The binder covers a surface of strands, loops and a helix on a polyketide cyclase/dehydrase/lipid transport protein from Pseudonocardiaceae. Hydrophobic side chains share this surface with histidines and charged residues.

Target sequence: MSSIQHSVEVDVPVATAYNQWTQFETFPHFADFLHQVLQRTDTQVHGTIDVEGRQHVFEIDLVEQRPDERIVWQTAHGPEHRAVVTFDALDDRHSRVTVGTSVPEAARETAGRLVERGLAGFKRYVESRGRESGAWRGSITSSSTPGGTALPRVSYGPPR

The binder is a three-helix minibinder of 63 residues, starting from this sequence: VRVWTEAEARRDVEFLIQSFRRGKPDGILLAAAILMTYGRFPSEELFEELFRRAQRVIREAEQ

Modelled complex:
């Protein structure tokens, strides 16, 4: 397993960056290798990649969410793989988003490129919107039981 | 979804490789499809074997 970490500075407040990141179903807009992402529950996310009409499915569990601070997810099955996203306010209008993860050595370079590409896309997407598309301000604890404070999801609609 | 058996993982990766050869998508898409399904593989060892095979195919197509 090899560690990778990439960051991007985003010209939006930390709450905007965090809120947009909680909108997992929007990820295909900026992570163009993803075909679709569906969030089934507060903690279960299902994604697909389409190669010539065949969808390749993956599932992740959200195991920690702390508003404006961090999101942690891991593989739902099989070999364990965790990813940590941290959010830092640089000032009232700027933030930094950092993705850190461990991947098999064979995949280190490819995974680094995918994370970098996804972060660059996220920056363009959230900066172009003027406002995040929605938010989930609930929390998920890092305990062995999925939980925390469940709050309603909010949609702000598409930017103009 | 479930963890694949070894036979299922080999079949799915082989399908992806053949689709890449026919359609010639960006090699990053092939690699992403395999990497993002990491949790479907029955072991890290099988993942690394099949991922390295896909990487070789991508490199040969880029030559």
């Amino acid at each position: 397993m090899s560690s990778i970490q990439h960051s991007v500075e985003v010209d939006v407040p930390v709450a905007t960056a965090y809120n947009q990141w909680t909108q997992f179903e929007t990820f295909p807009h900026f992570a163009d290798f993803l075909h679709q992402v569906l969030q089934r529950t507060d903690t279960q996310v299902h994604g697909t990649i389409d190669v010539e009409g065949r969808q390749h499915v993956f599932e992740i569990d959200l195991v920690e969410q702390r508003p404006d601070e961090r999101i942690v997810w891991q593989t739902a099955h099989g070999p364990e793989h965790r990813a940590v996203v941290t959010f830092d306010a640089l000032d009232d209008r700027h933030s930094r988003v950092t993705v850190g993860t461990s991947v098999p050595e064979a995949a280190r370079e490819t995974a680094g490129r995918l994370v970098e590409r996804g972060l660059a896309g996220f920056k363009r997407y959230v900066e172009s919107r003027g406002r995040e598309s929605g938010a989930w301000r609930g929390s998920i604890t890092s305990s062995s039981t999925p939980g925390g404070t469940a709050l309603p999801r909010v949609s702000y609609g598409p930017p103009r | 979804v479930r963890v694949w058996t070894e036979a299922e993982a080999r079949r799915d990766v082989e399908f992806l490789i053949q689709s890449f050869r026919r359609g010639k998508p960006d090699g990053i898409l092939l690699a992403a499809a395999i990497l993002m399904t990491y949790g479907r593989f029955p072991s890290e060892e099988l993942f690394e074997e099949l991922f390295r095979r896909a990487q070789r195919v991508i490199r040969e197509a880029e030559q």

All structures and binding outcomes described here are computed, not measured.

The binder's first helix lies against target Val51, Glu52, Arg54 and His56. Its second covers target Phe33, Ile49, Phe58, Ala111 and Leu114, and its third rests on target Pro104, Ala106, Ala107 and Thr110. Each candidate adds substitutions to the baseline, meaning the best binder design so far, and is compared with it.

Does Leu35→Pro/Glu44→Asp improve complementarity at the interface with the target?

Prediction: No, modelled binding worsens sharply. In the baseline, binder Leu35 sits against target Ala111, and binder Glu44 against target Met1 and Pro104. The candidate cannot be placed reliably, so its contacts are unknown. Proline may disrupt the second helix, though the shorter aspartate could also contribute.

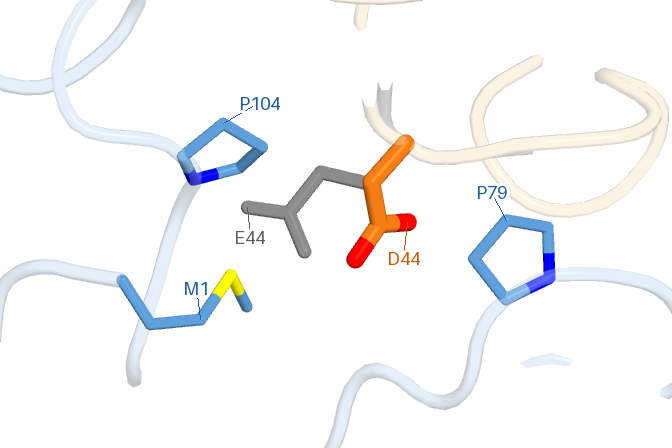
Glu44→Asp overlaid on the baseline pose near target Met1, Pro79 and Pro104, with the old side chain gray, the new one orange and target residues blue. Only one of the repeated predictions is pictured each time, with dashes for its possible hydrogen bonds; the text goes by what most predictions agree on, which may be fewer bonds.

Is Ala33→Val/Phe51→Ala expected to increase the binder's affinity?

Prediction: No; a large decrease is expected, and no dependable pose emerges. Binder Ala33 only grazes target Ile49 and Val51, whereas binder Phe51 covers target Ala106, Ala107 and Thr110. Removing that ring plausibly deprives the third helix of an anchor.

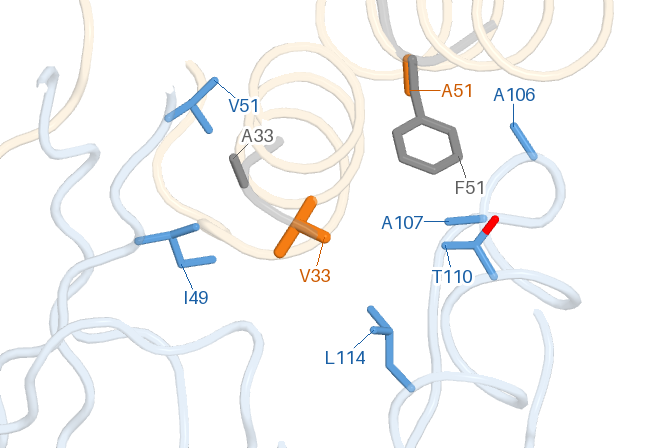
Ala33→Val/Phe51→Ala overlaid on the baseline pose, with target Ile49, Val51, Ala106, Ala107 and Thr110.

How does binding shift, if at all, with Asp12→Thr/Ile28→Glu?

Prediction: It shifts far downward in the model, leaving the binder's placement uncertain. Threonine lacks the charge for binder Asp12's salt bridge to target Arg54, while glutamate introduces charge where binder Ile28 meets target Leu114. The two effects cannot be separated.

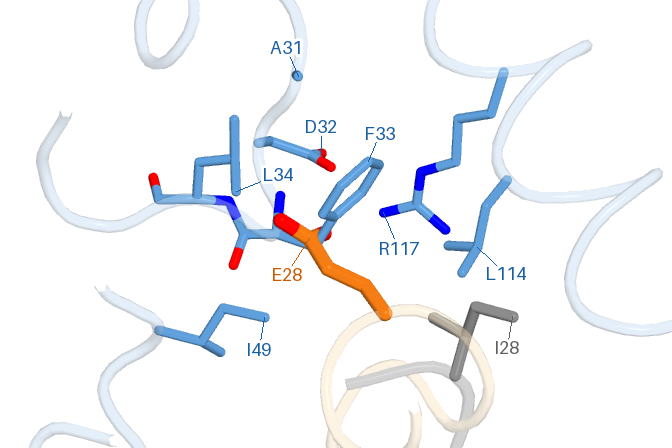
Ile28→Glu overlaid on the baseline pose, with target Phe33, Leu114 and Arg117.

Where does Phe41→Leu/Arg52→Tyr stand relative to the baseline?

Prediction: Behind it in computed binding. Binder Phe41 brushes target Pro79, but leucine finds no lasting contact. Binder Tyr52 touches target Ala106, as arginine does. Elsewhere, binder Ser19 gains a hydrogen bond to target Glu52, while the third helix loses some contact with target Met1 and Pro104, which may outweigh the gains.

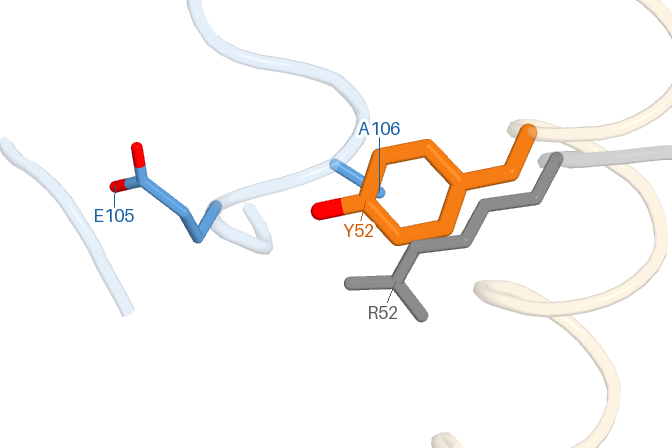
Arg52→Tyr beside target Glu105 and Ala106.

What happens to binding if we introduce Ile28→Val/Thr37→Arg?

Prediction: Computed binding decreases greatly, with no reliable pose. On the second helix, Ile28 contacts target Leu114 and Thr37 contacts target His56. Valine shortens the hydrophobic reach, and a long, charged arginine may fit poorly against the target's strand.

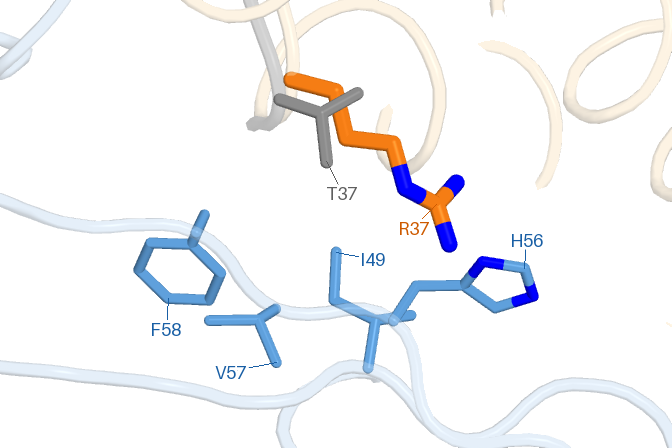
Thr37→Arg with target Ile49, His56, Val57 and Phe58.

Is the Glu44→Trp/Glu48→Tyr candidate going to bind the target worse?

Prediction: Yes, it is modelled as far worse, and its position is unresolved. Both binder glutamates lie against target Pro104, with Glu48 also reaching target Ala106. Bulky rings might crowd this part of the third helix.

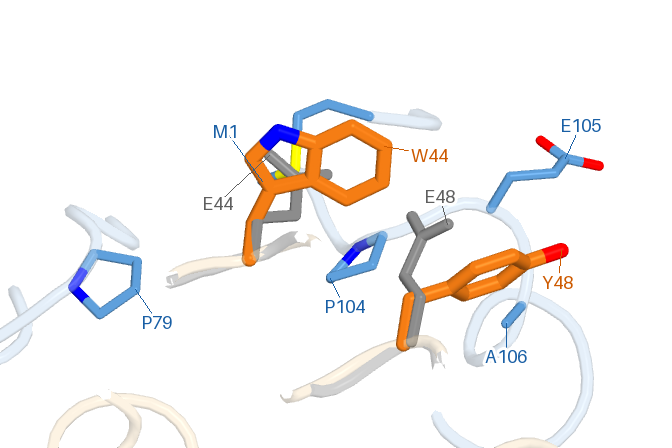
Glu44→Trp/Glu48→Tyr overlaid on the baseline pose, with target Met1, Pro104 and Ala106.

Does Ile28→Glu/Glu48→Gln improve the fit to the target?

Prediction: No, predicted binding worsens greatly. The substitutions put a charge beside target Leu114 and remove one beside target Pro104 and Ala106. Without a trustworthy pose, the contacts do not explain the drop.

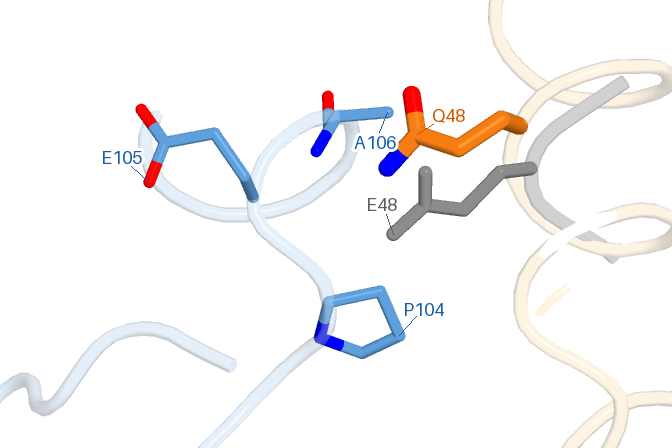
Glu48→Gln overlaid on the baseline pose, with target Pro104, Glu105 and Ala106.

Is Ala31→His/Phe51→Asn expected to raise affinity?

Prediction: No; a steep decrease is expected, with no well-defined complex. Histidine adds bulk where binder Ala31 just reaches target Thr110, and asparagine puts a small polar group in place of binder Phe51. As with Phe51→Ala, losing the ring is a plausible cause, though neither candidate isolates it.

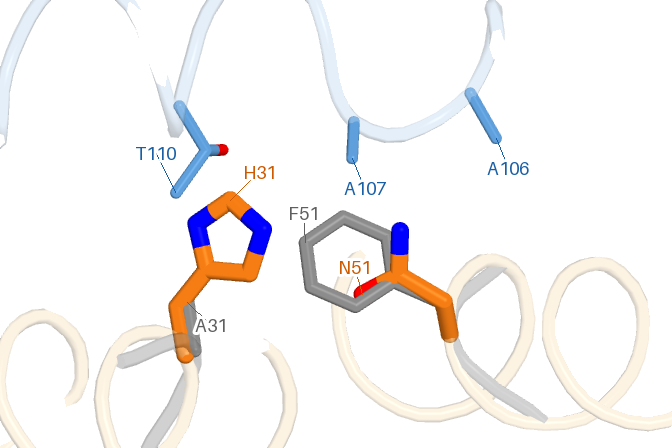
Ala31→His/Phe51→Asn overlaid on the baseline pose, with target Ala106, Ala107 and Thr110.

Which way, if any, does binding shift with Ser19→Lys/Lys24→Tyr?

Prediction: Modelled binding shifts sharply downward. Binder Ser19 rests against target Glu52, which binder Lys24 skims from a loop. Lysine at position 19 might seem suited to that acid, but no credible pose shows such a pairing, and the cause is unclear.

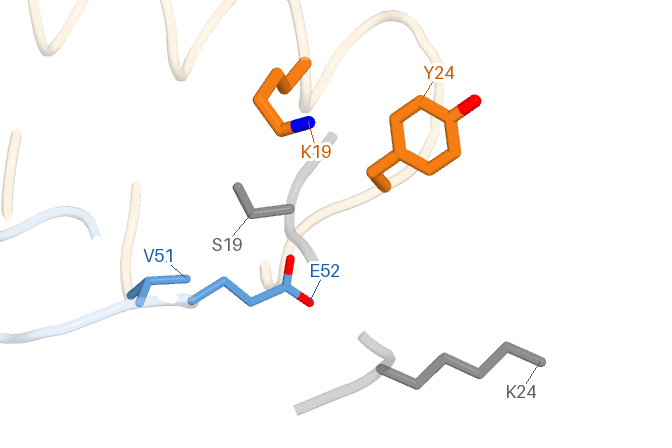
Ser19→Lys/Lys24→Tyr overlaid on the baseline pose, with target Val51 and Glu52.

Where does Ser19→Arg/Ser43→Val rank against the baseline?

Prediction: Far behind in predicted binding, and without a settled pose. Binder Ser43, in a loop, has only marginal contact with target Pro79. Another long side chain at binder position 19 accompanies a loss, hinting at limited room beside target Glu52, although valine may contribute.

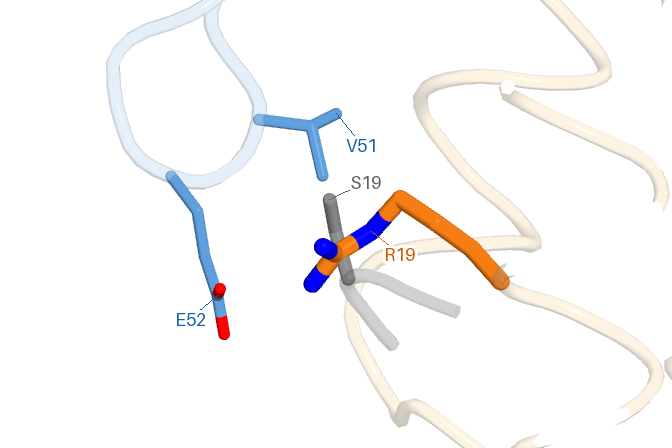
Ser19→Arg overlaid on the baseline pose, with target Val51 and Glu52.

Suppose we introduce Arg11→Glu/Phe15→Tyr: what happens to binding?

Prediction: Computed binding increases, and this candidate becomes the baseline. On the first helix, Arg11 has no persistent target contact, whereas Glu11 forms a salt bridge with target Arg54. Binder Tyr15 keeps phenylalanine's contact with that arginine, adds packing against target Val51 and His56, and hydrogen-bonds to the Val51 backbone. Both the complementary charge and the added hydroxyl plausibly help. Elsewhere, binder Ser19 gains a hydrogen bond to target Glu52, and binder Ile28 loosens from target Leu114.

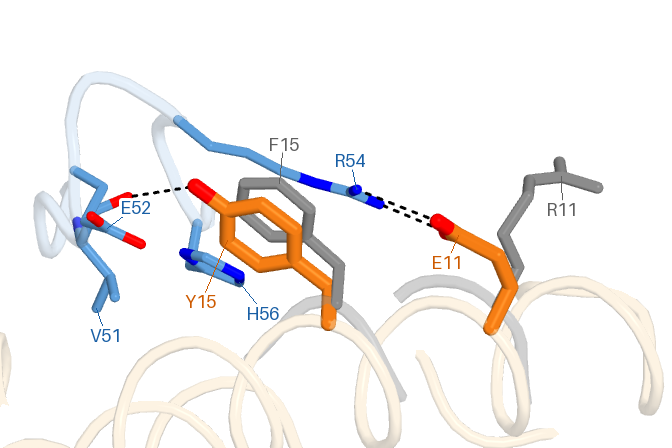
Arg11→Glu/Phe15→Tyr with target Val51, Glu52, Arg54 and His56.

Will Ala33→Met/Gln55→His make binding worse?

Prediction: Yes, much worse in the model. Binder Met33 presses against target Ile49 and Val51, which alanine hardly reaches, but His55 loses glutamine's hydrogen bond to the backbone of target Ala106. Binder Tyr15 also parts from target His56, and binder Pro25 from target Val51. The missing bond, crowding by methionine, or both may be responsible.

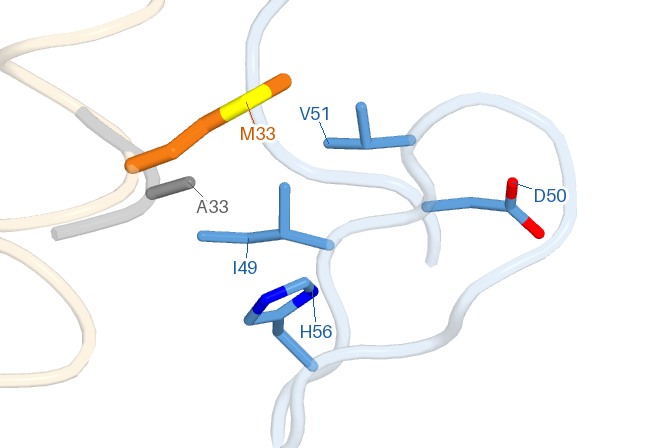
Ala33→Met with target Ile49, Val51 and His56.

Does Pro25→Ile/Ile28→Glu improve complementarity with the target?

Prediction: Yes, modelled binding improves, and both substitutions carry forward. Binder Ile25 keeps the loop's contact with target Val51. Binder Glu28 replaces isoleucine's glancing contacts with salt bridges to target Arg113 and Arg117, so an acid appears to suit this basic patch. Ile28→Glu also occurs in two earlier candidates with large predicted losses, suggesting that its value depends on its companions, perhaps Ile25 or the altered first helix.

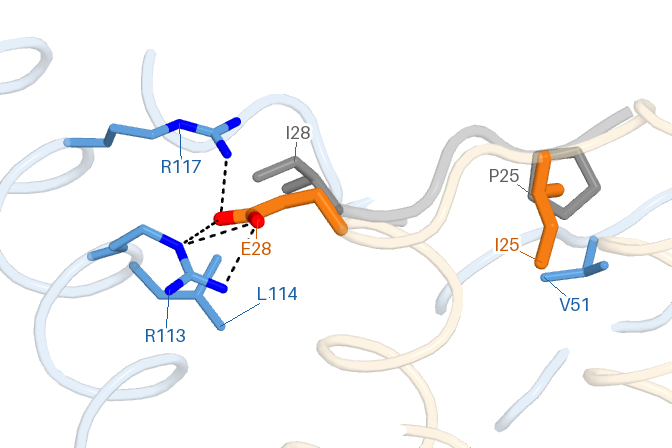
Pro25→Ile/Ile28→Glu with target Val51, Arg113, Leu114 and Arg117.

Is Tyr15→Val/Arg40→Phe expected to increase affinity?

Prediction: No; a decrease is expected. Binder Val15 scarcely reaches target Arg54, giving up tyrosine's packing and hydrogen bond, and binder Glu11 loses its salt bridge. Binder Phe40 lies against target Val57, Phe58 and His77 but lacks arginine's hydrogen bond to the Val57 backbone. The new packing apparently does not repay these losses.

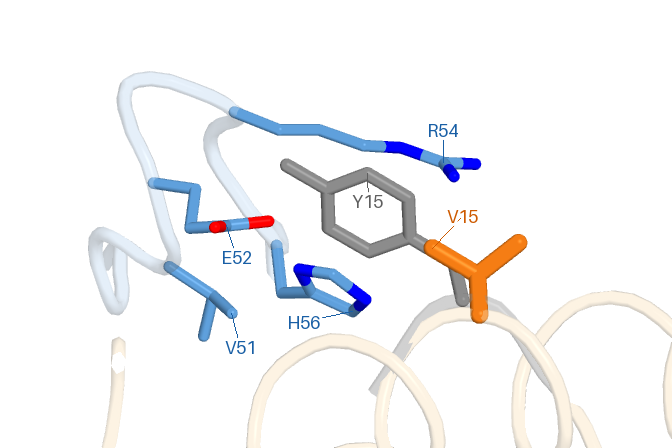
Tyr15→Val with target Val51, Glu52, Arg54 and His56.

How does binding move, if at all, with Arg22→His/Gly39→His/Phe41→Leu?

Prediction: Computed binding moves downward. Binder His22 loses arginine's salt bridge to target Glu52, and binder Leu41 makes no stable contact. Binder His39 meets target Phe58, Thr75 and His77, but glycine's backbone hydrogen bond to target Gly78 disappears, as does the bond from binder Arg40 to target Val57. A side chain at position 39 may prevent the backbones from approaching closely.

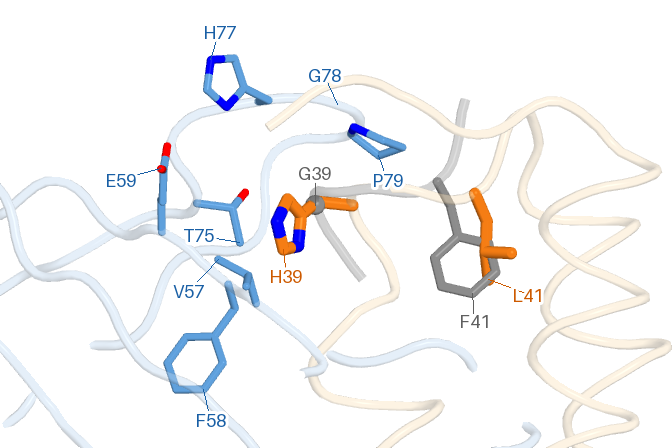
Gly39→His/Phe41→Leu with target Phe58, Thr75, His77, Gly78 and Pro79.

Where does Met36→Trp/Arg40→Met/Arg52→Phe stand against the baseline?

Prediction: Behind it in modelled binding. Binder Trp36 retains methionine's contacts with target Phe33, Ile49 and Phe58 and adds Ile60. However, binder Met40 loses the hydrogen bond to target Val57, binder Phe52 leaves target Ala106, and binder Glu28 loses its bridge to target Arg113. The lost polar contacts may matter more than the extra hydrophobic reach.

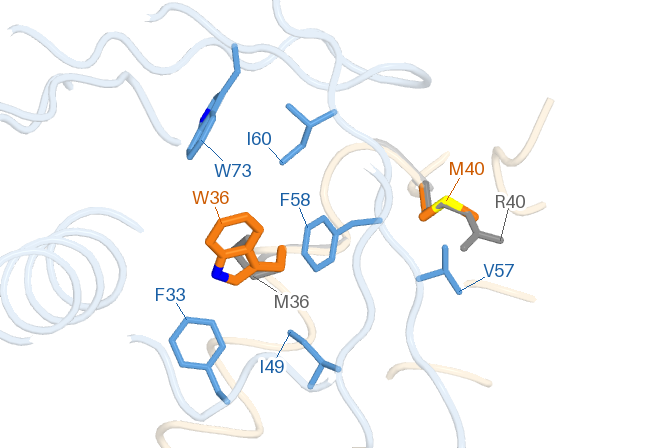
Met36→Trp/Arg40→Met with target Phe33, Ile49, Val57, Phe58 and Ile60.

What happens to binding when we introduce Ala31→Leu/Leu35→Tyr/Glu48→Gln?

Prediction: Binding is predicted to increase, and all three join the baseline. Binder Tyr35 keeps leucine's contact with target Ala111, extends to target Val103 and Leu114, and hydrogen-bonds to target His81. Binder Gln48, whose amide can both donate and accept hydrogen bonds, engages the backbone of target Glu105 and Ala106. Binder Leu31 only skims target Thr110 and Arg113, and binder Glu28 loses its bridge to that arginine. The new bonds and packing plausibly help, but no single substitution can take the credit.

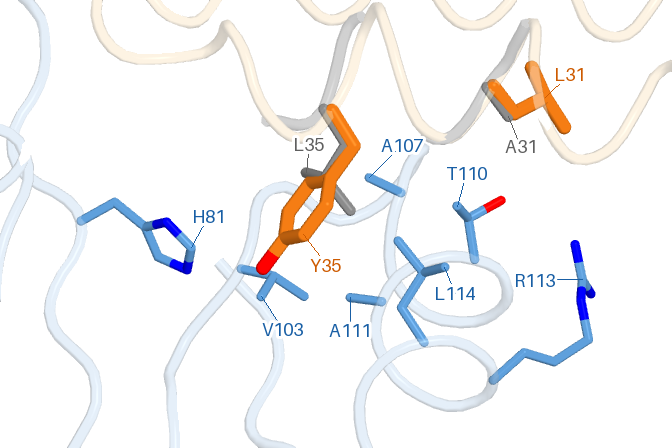
Ala31→Leu/Leu35→Tyr with target His81, Val103, Thr110, Ala111 and Leu114.

Is the Tyr35→Trp/Phe51→Trp candidate going to bind worse?

Prediction: Yes, computed binding is far worse. Binder Trp35 reaches target Val115 but loses the hydrogen bond to target His81. Binder Trp51 keeps phenylalanine's contacts and bonds to the backbone of target Ala106, yet binder Gln48 loses its backbone hydrogen bonds to the target, and binder Phe47 leaves target Ala107. The larger rings may displace their neighbours.

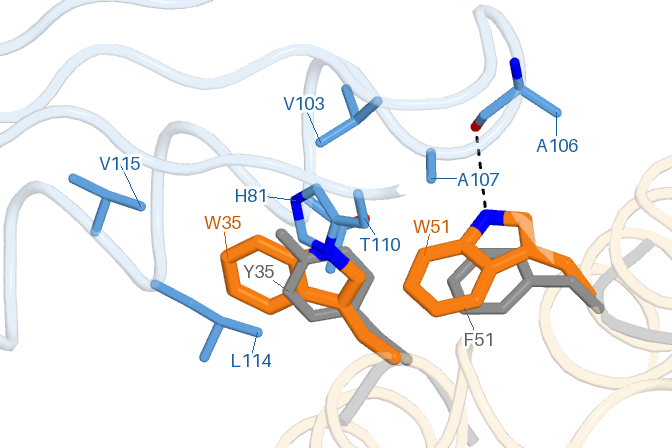
Tyr35→Trp/Phe51→Trp with target His81, Ala106, Ala107, Thr110 and Val115.

Does Ala33→Val/Tyr35→Leu improve complementarity at the interface?

Prediction: No, predicted binding is about unchanged, and the baseline stays. Binder Val33 keeps alanine's contact with target Ile49 and adds target His56. Binder Leu35 rests on target Thr110 and Ala111, without the bond to target His81. Either valine offsets that loss, or tyrosine contributes less than its contacts suggest.

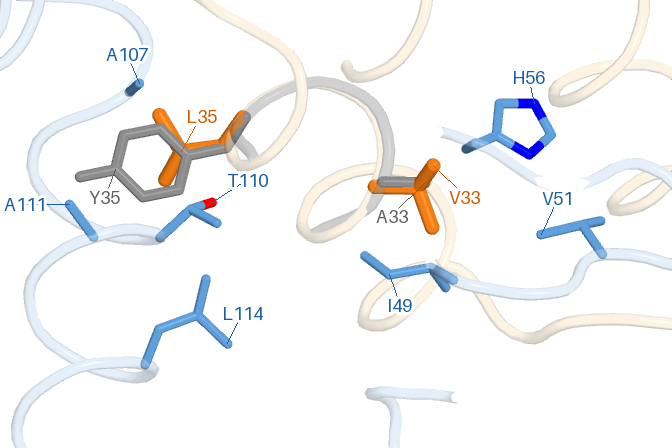
Ala33→Val/Tyr35→Leu with target Ile49, His56, Thr110 and Ala111.

The best design overall carries Arg11→Glu/Phe15→Tyr/Pro25→Ile/Ile28→Glu/Ala31→Leu/Leu35→Tyr/Glu48→Gln. Its predicted binding is far better than that of the starting design, and its interface is modelled with confidence.

Its sequence is: VRVWTEAEAREDVEYLIQSFRRGKIDGELLLAAIYMTYGRFPSEELFQELFRRAQRVIREAEQ

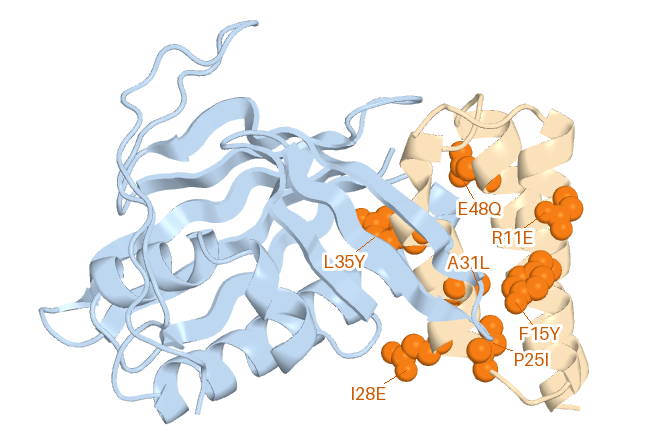
The whole final complex, with the target pale blue, the binder pale orange and side chains that differ from the start as orange spheres.

Against this target, the predictions favor hydrophobic packing supported by matched charges and hydrogen bonds to the target's backbone. On the binder's first helix, they favor acids at positions 11 and 12 facing target Arg54, tyrosine at 15 reaching target Val51, and serine at 19 with arginine at 22 facing target Glu52. In the following loop, isoleucine at 25 fits against target Val51.

On the second helix, an acid at 28 suits target Arg117, at least alongside Ile25 and the altered first helix. The preferred designs have alanine or valine at 33, tyrosine or leucine at 35, and methionine at 36 against target Phe33, Ile49 and Phe58. Binder Gly39 and Arg40 hold the backbone of target Gly78 and Val57. On the third helix, phenylalanines at 47 and 51 and glutamines at 48 and 55 match the region around target Ala106.

The predictions disfavor proline within the second helix, long basic side chains at binder positions 19 and 37, methionine at 33, and either shrinking or enlarging Phe51. Because substitutions come in groups, these warnings remain inferences. More broadly, they argue against adding bulk that gains packing at the cost of existing hydrogen bonds and salt bridges.